# Notebook: a two-helix minibinder against a bacterial TIR-domain protein

## Starting point

The target is CD-NTase-associated protein 12, a bacterial TIR-domain protein; the chain used here may be one domain of it.

Target sequence: MTDFEALQQLCNTADQLSNKYTSASSPDFKAWKTKADRLLIRRFGEDSYEFKSFNKISYSLSLFTTSTPDSAFVEACASGLRKAKAVLETYLDEFSDQEESASITNIGDFSKVFIVHGHDGELRERVARIIERQGLKAVILNEQSNHGQTIIEKLETEGSAAGAVCLFTADDEGKSRVEQSAKPRARQNVVFEAGYFIGRLGRENITILVDKGIEIPSDLQGVVYTGTDNWEFSLLKELRSMGYSIDFNKMDF

The binder is a 65-residue minibinder, with two helices joined by a long acidic loop.

Starting design: SRTRENLEILLNLSDEMKENPDEIFDDDDDDEDDYEDAKKYAAFIQKAYQKEIRRLRRELRKEEQ

Predicted starting complex, target first:
């Protein structure tokens, strides 16, 4: 039974129990709750938003007396079950995504390199030219005209690439420059985008290019600093290590 | 494992996003349209992280079982 089928069955069972004389102490409810907890933990994780939100649902009364009728406890459980069904139904869309087909791209397209950048157009274009001199297609994922949708839409249009170059630069138009900050805030957006590609492609297929004056977490490896004399050569070495065909004689202008 | 290392990176970055919500908006303008685009972008990135975290957890469970 797939996770989608199991989740749908849990929704159906919650609906059935909400129409029965069932309370939080009923064995049928406890069995349902245990199965739902196990599925959500297996699929999303114990610390996930999805499990924590589900686990906040109440199935009993928080305030009662010895004269409170049993039917009030049954109604509280039915109310909780209806809420649970609604929450679980919102998760069905995520189970129906083709997540397994996305992982089939382990053998990426070595004719293309993704570029993830902030607002530094000069460095972006220089990196794109370095890549293109190798006969590779430089696919720029977050152009300024495509806010909010660029990464996924570009992935759907361009297909997969074997690797990505993420440019950690100061935002020339960012609020951090106005505030005279030693740690430019625009780099945070690119850091989060790089994390997405680390999840998708694996860290070994990501090269992070760091402009001078940018601080990065000490645990990152494979970083290329643009402040060094040979950073363009280092970039090409990183691409070759990912499996790209690199001709170092094509570095010259 | 590589899967575990990649998952830990995404979890740490996801936590940083939640602790610093203003820093995930890359909005140089204060026009209403630009602000709405920045909010859409932040929601998009957060959703993409949750999707990849779920995928990596499934892969990790297969590796361990």
């Amino acid at each position: 039974m797939t996770d989608f089928e199991a989740l749908q069955q849990l929704c159906n069972t919650a609906d059935q129990l909400s129409n029965k004389y069932t309370s939080a102490s009923s064995p049928d409810f406890k069995a349902w709750k245990t199965k739902a907890d196990r599925l959500l933990i297996r699929r999303f994780g114990e610390d996930s938003y999805e499990f924590k939100s589900f686990n906040k649902i109440s199935y009993s009364l928080s305030l009662f007396t010895t004269s409170t009728p049993d039917s009030a406890f049954v109604e509280a459980c039915a109310s909780g079950l209806r809420k649970a069904k609604a929450v679980l139904e919102t998760y069905l869309d995520e189970f129906s995504d083709q997540e397994e087909s996305a992982s089939i791209t382990n053998i990426g397209d070595f004719s293309k390199v993704f570029i993830v950048h902030g607002h530094d157009g000069e460095l972006r274009e220089r990196v794109a030219r370095i890549i293109e001199r190798q006969g590779l297609k430089a696919v720029i994922l977050n152009e300024q005209s495509n806010h909010g949708q660029t990464i996924i839409e570009k992935l759907e249009t361009e297909g997969s690439a074997a690797g990505a170059v993420c440019l950690f630069t100061a935002d020339d138009e960012g609020k951090s420059r106005v505030e005279q900050s030693a740690k430019p805030r625009a780099r945070q957006n690119v850091v989060f985008e790089a994390g997405y590609f680390i999840g998708r492609l694996g860290r070994e297929n990501i090269t992070i290019l760091v402009d001078k004056g940018i601080e990065i977490p000490s645990d990152l490896q494979g970083v290329v600093y643009t402040g060094t004399d040979n950073w363009e050569f280092s970039l090409l070495k990183e691409l070759r290590s990912m499996g790209y065909s690199i001709d170092f004689n094509k570095m010259d202008f | 494992s590589r899967t575990r290392e990649n998952l830990e990176i995404l979890l740490n970055l996801s936590d940083e996003m939640k602790e610093n919500p203003d820093e995930i908006f890359d909005d140089d303008d204060d026009d209403e349209d630009d602000y709405e685009d920045a909010k859409k972008y932040a929601a998009f990135i957060q959703k993409a992280y949750q999707k990849e975290i779920r995928r990596l957890r499934r892969e990790l469970r297969k590796e361990e079982q």

Structures and binding outcomes alike are calculated here, not measured at the bench.

In the starting model, helix 1 lays Ile9, Leu10, Leu13 and Met17 along target residues Phe192, Gly195, Ile198 and Gly199, while Arg2 pairs with target Glu204. In the loop, Ile24 rests on target Phe192. On helix 2, Tyr49 packs on target Phe192, Gly195 and Tyr196 and hydrogen-bonds to the backbone of Phe192 and Tyr196. Further along, Arg54 forms a salt bridge with target Glu94, and Arg55 hydrogen-bonds to the backbone of Gly199.

Each candidate is built on the best design so far, called the reference. At the outset, that is the starting design.

## 1. Asn6Asp

The binder is changed by Asn6Asp. What follows for binding is a predicted impairment, and the reference stays as it is.

Asn6, on helix 1, packs on target Ile198 and its side chain hydrogen-bonds to the backbone of target Arg203. The aspartate has no reliably modelled position, so its own contacts cannot be read. A likely reason is charge: aspartate is negative where asparagine is neutral, and acidic Glu204 is the next residue along the target chain.

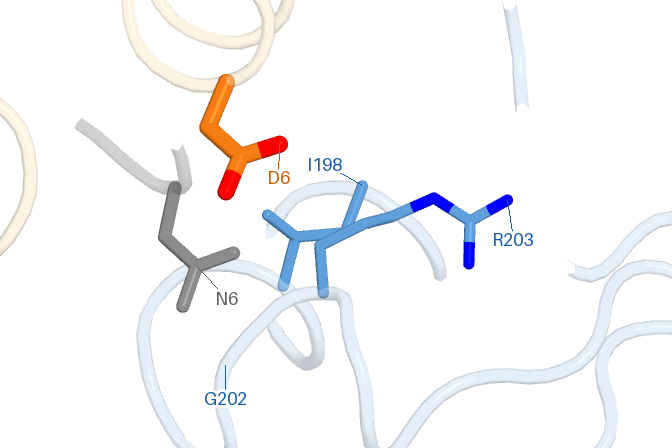
Close-up of Asn6Asp, with the old side chain gray, the new one orange and target residues Ile198, Gly202 and Arg203 blue. Dashes in these pictures mark polar contacts in a single prediction; the text counts only contacts that most of the models share.

## 2. Arg57Gln

Substitution Arg57Gln; standing against the reference: predicted to match it. The reference is kept.

Arg57, on helix 2, only grazes target Phe44, and Gln57 makes no lasting contact. With so little at stake, a neutral result is unsurprising. The pose does shift. The binder's own Phe44 gains packing on target Gly148, and Glu52 trades Tyr196 for Gly199. Asp26 loses its hydrogen bond to target His119, and Tyr49 loses the one to the backbone of Tyr196. These gains and losses may roughly cancel.

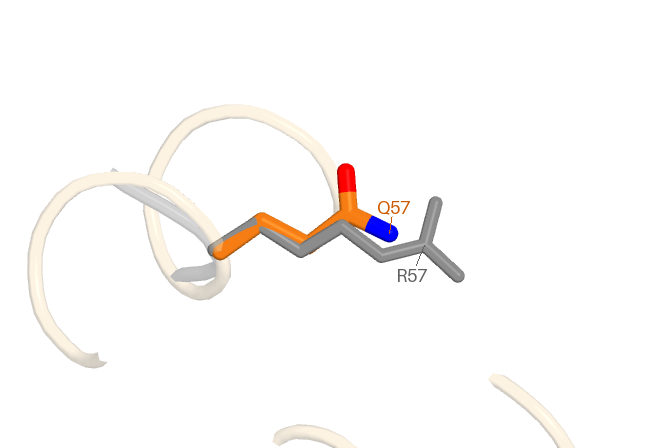
Close-up of Arg57Gln, the old binder laid onto the new pose, with no target residue close enough to be drawn.

## 3. Ile9Pro/Arg55Lys

Carrying Ile9Pro/Arg55Lys, the binder is, in relation to the reference, impaired in predicted binding. Neither substitution is carried forward.

Ile9 packs on target Ile198 from helix 1; Arg55, on helix 2, hydrogen-bonds through its side chain to the backbone of Gly199. Neither replacement can be placed with confidence. Proline commonly disrupts helices, which may be part of the trouble, but lysine arrives at the same time and the two effects cannot be separated.

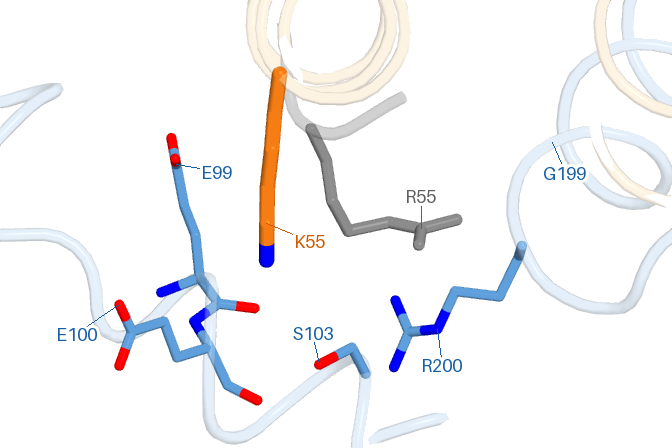
Close-up of Arg55Lys, the variant laid onto the earlier design's pose, with target residues Glu99, Glu100, Ser103, Gly199 and Arg200.

## 4. Glu23Gln/Ala48Pro/Leu56Phe

Against the target, the Glu23Gln/Ala48Pro/Leu56Phe variant is predicted to perform worse than the reference, which remains in place.

Glu23, in the loop, packs on target Gln188. On helix 2, Ala48 packs on target Tyr196 and Leu56 just touches Gly199. The model settles none of the three new side chains. Proline within helix 2 is a plausible culprit, since it tends to break helices, yet the trial does not isolate it.

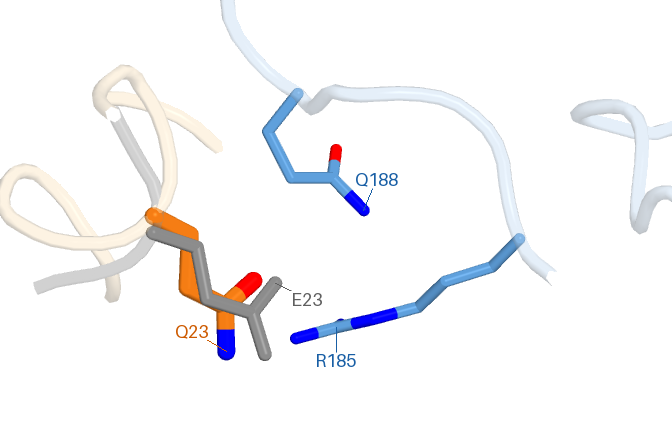
Close-up of Glu23Gln, with target residues Arg185 and Gln188.

## 5. Phe25Tyr/Asp27Ala/Asp37Phe

The binder is changed by Phe25Tyr/Asp27Ala/Asp37Phe. What follows for binding is a predicted enhancement. All three substitutions are carried forward in the new reference.

In the loop, Phe25 merely brushes target Asn189, whereas Tyr25 packs on it. At the start of helix 2, Asp37 skims target His147, while Phe37 packs on Gly148. Residue 27 has no steady target contact before or after. The larger, uncharged surface of Phe37 may help, though the three changes share the credit. The pose also shifts, costing Glu23 its packing on Gln188 and Asp26 its hydrogen bond to His119.

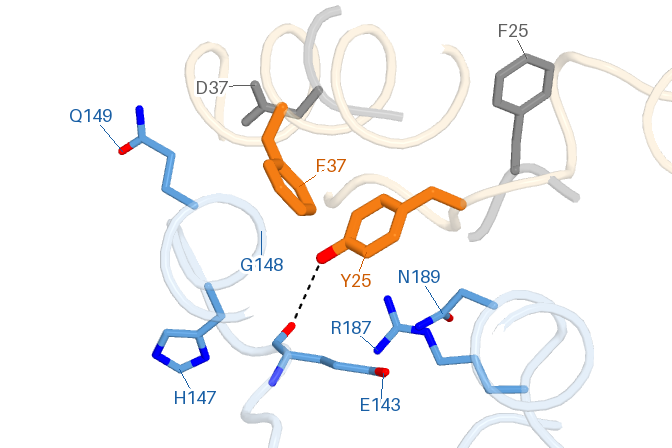
Close-up of Asp37Phe and Phe25Tyr, with target residues Glu143, His147, Gly148, Gln149, Arg187 and Asn189.

## 6. Ile24Trp/Arg54Leu/Arg55Gln

Substitutions Ile24Trp/Arg54Leu/Arg55Gln; standing against the reference: predicted to underperform it by a wide margin. The reference holds.

Ile24 packs on target Phe192 from the loop. On helix 2, Arg54 packs on target Glu50 and Glu94 and forms a salt bridge with Glu94, while Arg55 bonds to the backbone of Gly199. The replacements have no dependable placement. Leucine carries no charge to pair with Glu94, which probably contributes, but the loss belongs to the set as a whole.

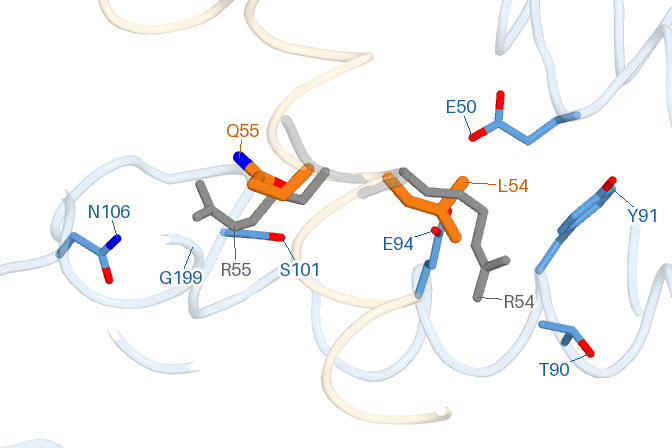
Close-up of Arg54Leu and Arg55Gln, the variant laid onto the earlier design's pose, with target residues Glu50, Thr90, Tyr91, Glu94, Ser101, Asn106 and Gly199.

## 7. Arg2Met/Phe37Val/Arg58Gly

Carrying Arg2Met/Phe37Val/Arg58Gly, the binder is, in relation to the reference, heavily impaired in predicted binding, so none of these changes is kept.

Arg2, on helix 1, forms a salt bridge with target Glu204. Phe37 packs on Gly148. Arg58, on helix 2, packs on target Phe44 and pairs with Glu94, despite sitting near the like-charged Arg43. No new side chain is confidently positioned. Two positive charges that meet target acids disappear together, a probable cost; how much valine adds is unknown.

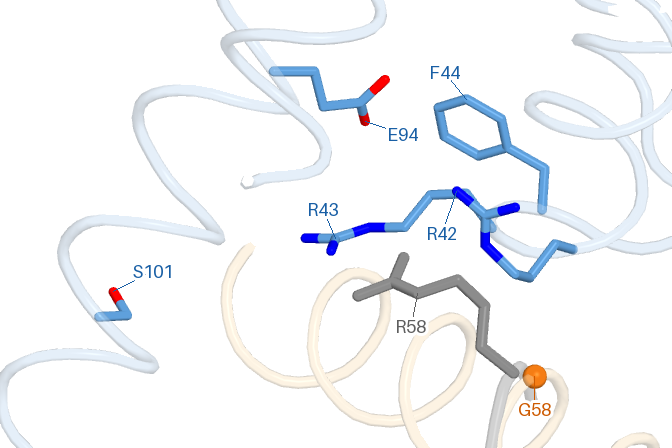
Close-up of Arg58Gly, with target residues Arg42, Arg43, Phe44, Glu94 and Ser101.

## 8. Ile24Ala/Tyr25Gln/Tyr49Asn

Against the target, the Ile24Ala/Tyr25Gln/Tyr49Asn variant is predicted to perform far worse than the reference, which is unchanged.

Ile24 packs on target Phe192 and Tyr25 on Asn189. Tyr49, on helix 2, covers Phe192, Gly195 and Tyr196 and bonds through its side chain to the backbone of Phe192 and Tyr196. The model cannot fix the new residues in place. All three substitutions remove hydrophobic or aromatic surface, which likely weakens packing around Phe192, though no single one can be blamed.

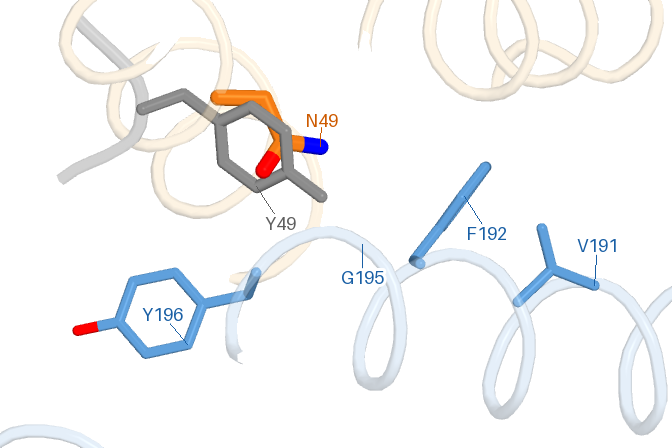
Close-up of Tyr49Asn, with target residues Val191, Phe192, Gly195 and Tyr196.

## 9. Ile9His/Arg54Tyr

The binder is changed by Ile9His/Arg54Tyr. What follows for binding is a large predicted impairment. The reference stands.

Ile9 packs on target Ile198 and Asp219, and Arg54 keeps its salt bridge with Glu94. Where histidine and tyrosine would settle is unclear. Tyrosine is aromatic but lacks arginine's positive charge, so the pairing with Glu94 is probably lost; histidine's share in the result stays open.

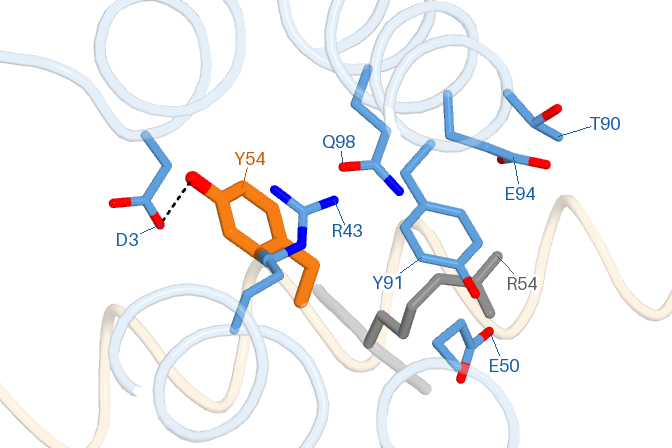
Close-up of Arg54Tyr, with target residues Asp3, Arg43, Glu50, Thr90, Tyr91, Glu94 and Gln98.

## 10. Ile24Tyr

Substitution Ile24Tyr; standing against the reference: predicted to fall far below it. Isoleucine remains.

This loop position packs on target Phe192, and here it changes alone, so the large drop belongs to it. The tyrosine has no trustworthy pose. Tyrosine is bulkier and more polar than isoleucine, and may not fit the space beside Phe192.

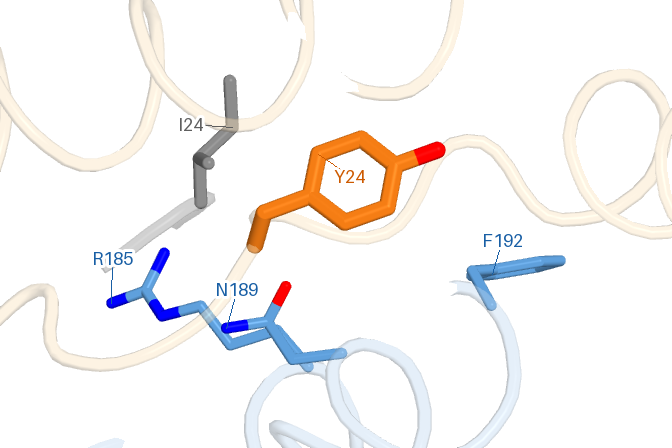
Close-up of Ile24Tyr, with target residues Arg185, Asn189 and Phe192.

## 11. Glu23Phe/Arg61Leu

Carrying Glu23Phe/Arg61Leu, the binder is, in relation to the reference, severely impaired in predicted binding. Both substitutions are dropped.

Glu23 now only skims target Gln188, while Arg61, near the end of helix 2, forms a salt bridge with target Glu50. Neither new side chain is placed reliably. Leucine cannot replace the charge pairing, a likely part of the loss, but phenylalanine's effect is not separated from it.

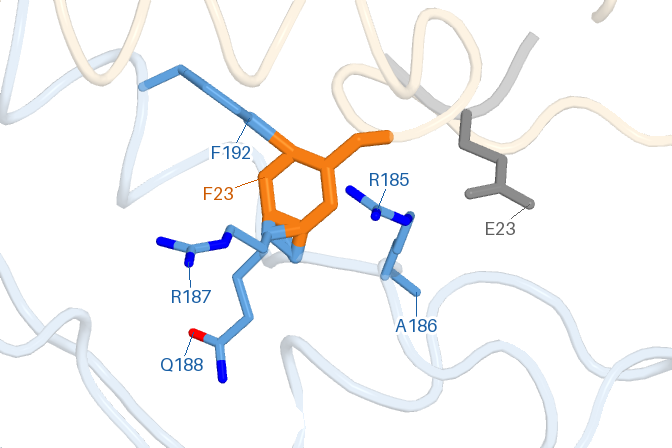
Close-up of Glu23Phe, with target residues Arg185, Ala186, Arg187, Gln188 and Phe192.

## 12. Ile45Leu/Arg55Ala/Leu56Ala

Against the target, the Ile45Leu/Arg55Ala/Leu56Ala variant is predicted to perform much worse than the reference, which is retained.

All three positions are on helix 2. Ile45 touches target Phe192 and Tyr196 lightly, Leu56 does the same to Gly199, and Arg55 hydrogen-bonds to the backbone of Gly199. The replacements lack a confident pose. Alanine's side chain cannot form that hydrogen bond, so Arg55Ala may matter most, but the trial does not prove it.

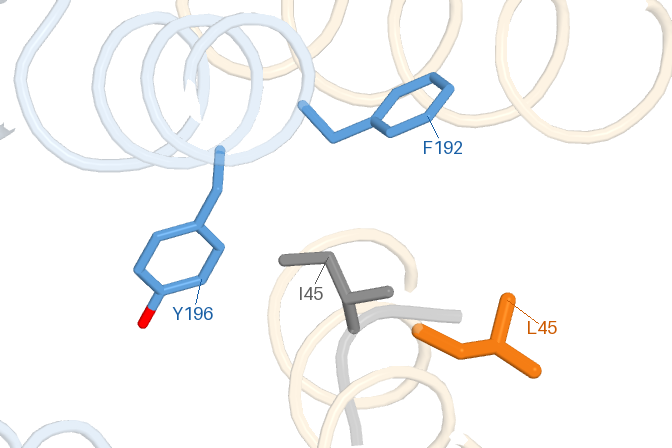
Close-up of Ile45Leu, the variant laid onto the earlier design's pose, with target residues Phe192 and Tyr196.

## 13. Phe44Leu

The binder is changed by Phe44Leu. What follows for binding is a predicted enhancement, and Leu44 joins the reference.

Phe44, on helix 2, packs on target Ile152 and Leu155; Leu44 packs instead on Thr150 and Glu153. Nearby, Phe37 gains packing on target Glu143 and Thr150, and Lys40 gains a salt bridge with Glu153. The smaller leucine may let these neighbors engage more fully.

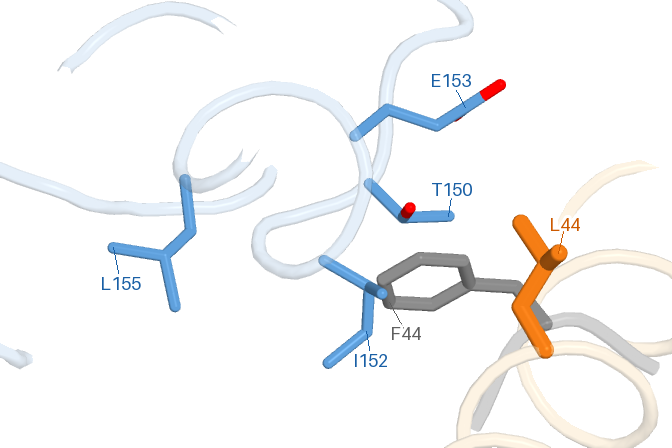
Close-up of Phe44Leu, with target residues Thr150, Ile152, Glu153 and Leu155.

## 14. Asp28Phe/Leu56Phe

Substitutions Asp28Phe/Leu56Phe; standing against the reference: predicted to underperform it. Neither is carried forward.

Asp28, in the loop, has no steady contact, and Phe28 only brushes target Arg187. Phe56 packs on Gly199, where Leu56 just touched it. Elsewhere, Glu16 gains a salt bridge with target Arg185, Glu23 packs on Gln188, and Ile9 moves from Ile198 to Arg203. Leu13 loses Phe192 and Phe37 loses Glu143. The lost hydrophobic packing on helix 1 may outweigh the gains.

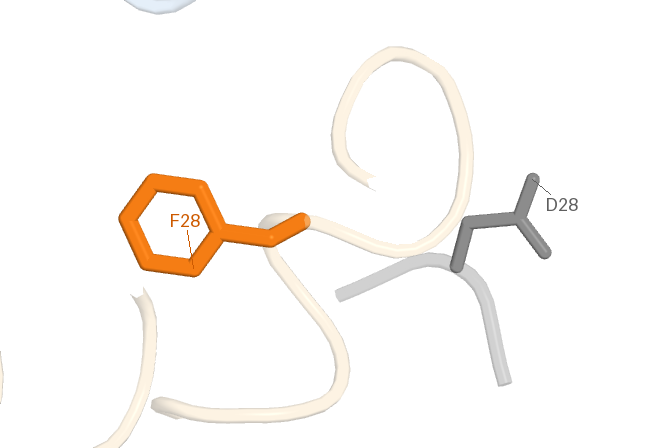
Close-up of Asp28Phe, the old binder laid onto the new pose, with no target residue close enough to be drawn.

## 15. Asp26Pro

Carrying Asp26Pro, the binder is, in relation to the reference, impaired in predicted binding. Asp26 is kept.

Asp26, in the loop, lies near target Asp171, a like charge. Pro26 removes that clash but only grazes target Arg187 and Asn189. Meanwhile, on helix 2, Ala48 loses its packing on Ile152 and Glu52 its salt bridge with Arg200. Those losses may cost more than the relieved repulsion returns.

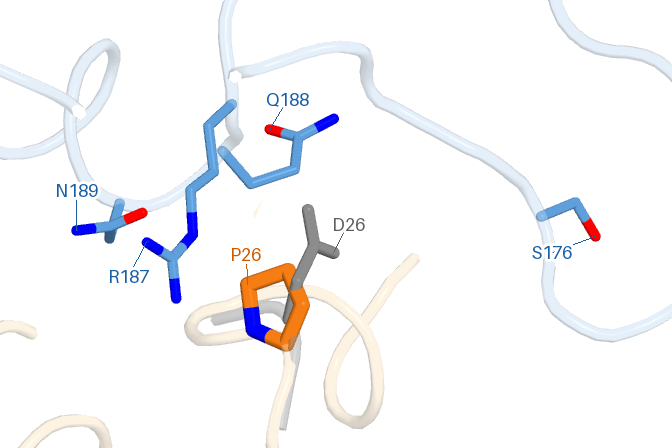
Close-up of Asp26Pro, with target residues Ser176, Arg187, Gln188 and Asn189.

## 16. Asp26Pro/Lys40Arg

Against the target, the Asp26Pro/Lys40Arg variant is predicted to perform better than the reference. Both substitutions are carried forward.

Pro26 now packs on target Val178, Arg187 and Asn189. On helix 2, Arg40 keeps both of lysine's interactions: the side-chain hydrogen bond to the backbone of Gly148 and the salt bridge with Glu153. Because Pro26 alone falls short, Arg40 appears to matter to the pair, but its unchanged contacts do not explain how.

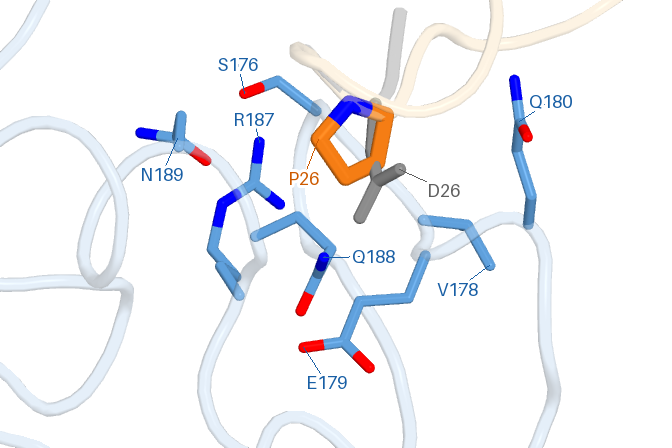
Close-up of Asp26Pro, here made together with Lys40Arg, with target residues Ser176, Val178, Glu179, Gln180, Arg187, Gln188 and Asn189.

## 17. Leu10Val/Met17Ala/Asp22Glu

The binder is changed by Leu10Val/Met17Ala/Asp22Glu. What follows for binding is a large predicted impairment, and the reference is unaltered.

On helix 1, Leu10 packs on target Ile198 and Gly199, and Met17 packs on Phe192. Asp22, in the loop, has no steady contact. None of the new residues is confidently placed. Valine and alanine are both smaller than what they replace, so lost hydrophobic packing is a reasonable inference for the set.

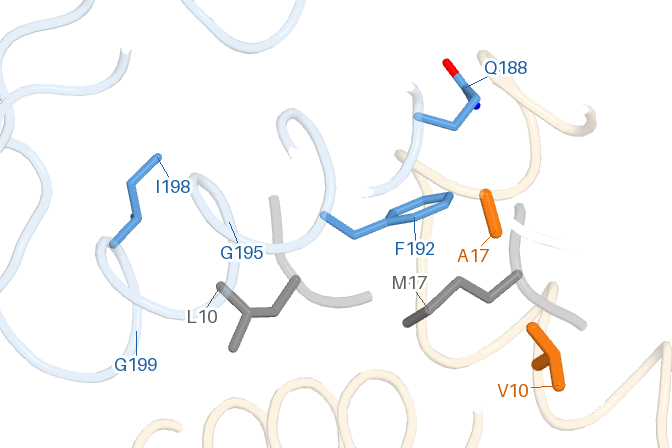
Close-up of Leu10Val and Met17Ala, the variant laid onto the earlier design's pose, with target residues Gln188, Phe192, Gly195, Ile198 and Gly199.

## The final design

The best design is the candidate from trial 16. It differs from the start by Phe25Tyr, Asp26Pro, Asp27Ala, Asp37Phe, Lys40Arg and Phe44Leu, and is predicted to bind far better than the starting design.

Final design: SRTRENLEILLNLSDEMKENPDEIYPADDDDEDDYEFAKRYAALIQKAYQKEIRRLRRELRKEEQ

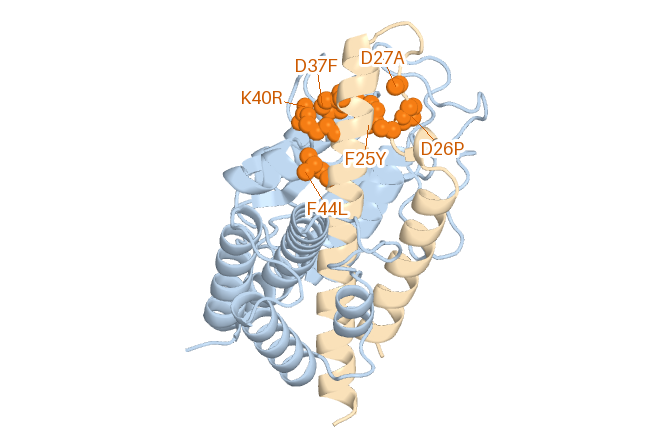
The whole final complex, target pale blue and binder pale orange, with the side chains that differ from the start as orange spheres.

## What this target wants from a binder

The predictions favor a hydrophobic strip on helix 1, with Ile9, Leu10, Leu13 and Met17 facing target Phe192, Ile198 and Gly199. Loop residue Ile24 extends it. Alanine, tyrosine and tryptophan all accompany large predicted losses there, and tyrosine does so alone, so isoleucine's size seems to suit the site. Tyr49 adds aromatic packing and side-chain hydrogen bonds; its one replacement, asparagine, was tested only in a group.

Acidic target residues favor positive partners: Arg2 for Glu204, Arg40 for Glu153 and Arg54 for Glu94. Arg55 serves differently, reaching the backbone of Gly199. Lysine, glutamine and alanine there all accompany losses, but always beside other changes.

Around target Gly148 and Thr150, the models favor Phe37 with the smaller Leu44; only the leucine is supported on its own. Pro26 is favored together with Arg40, not by itself.

The predictions advise against a negative charge at position 6, and they make proline within either helix suspect, though never tested alone. Arg57 looks free to vary, at least to glutamine.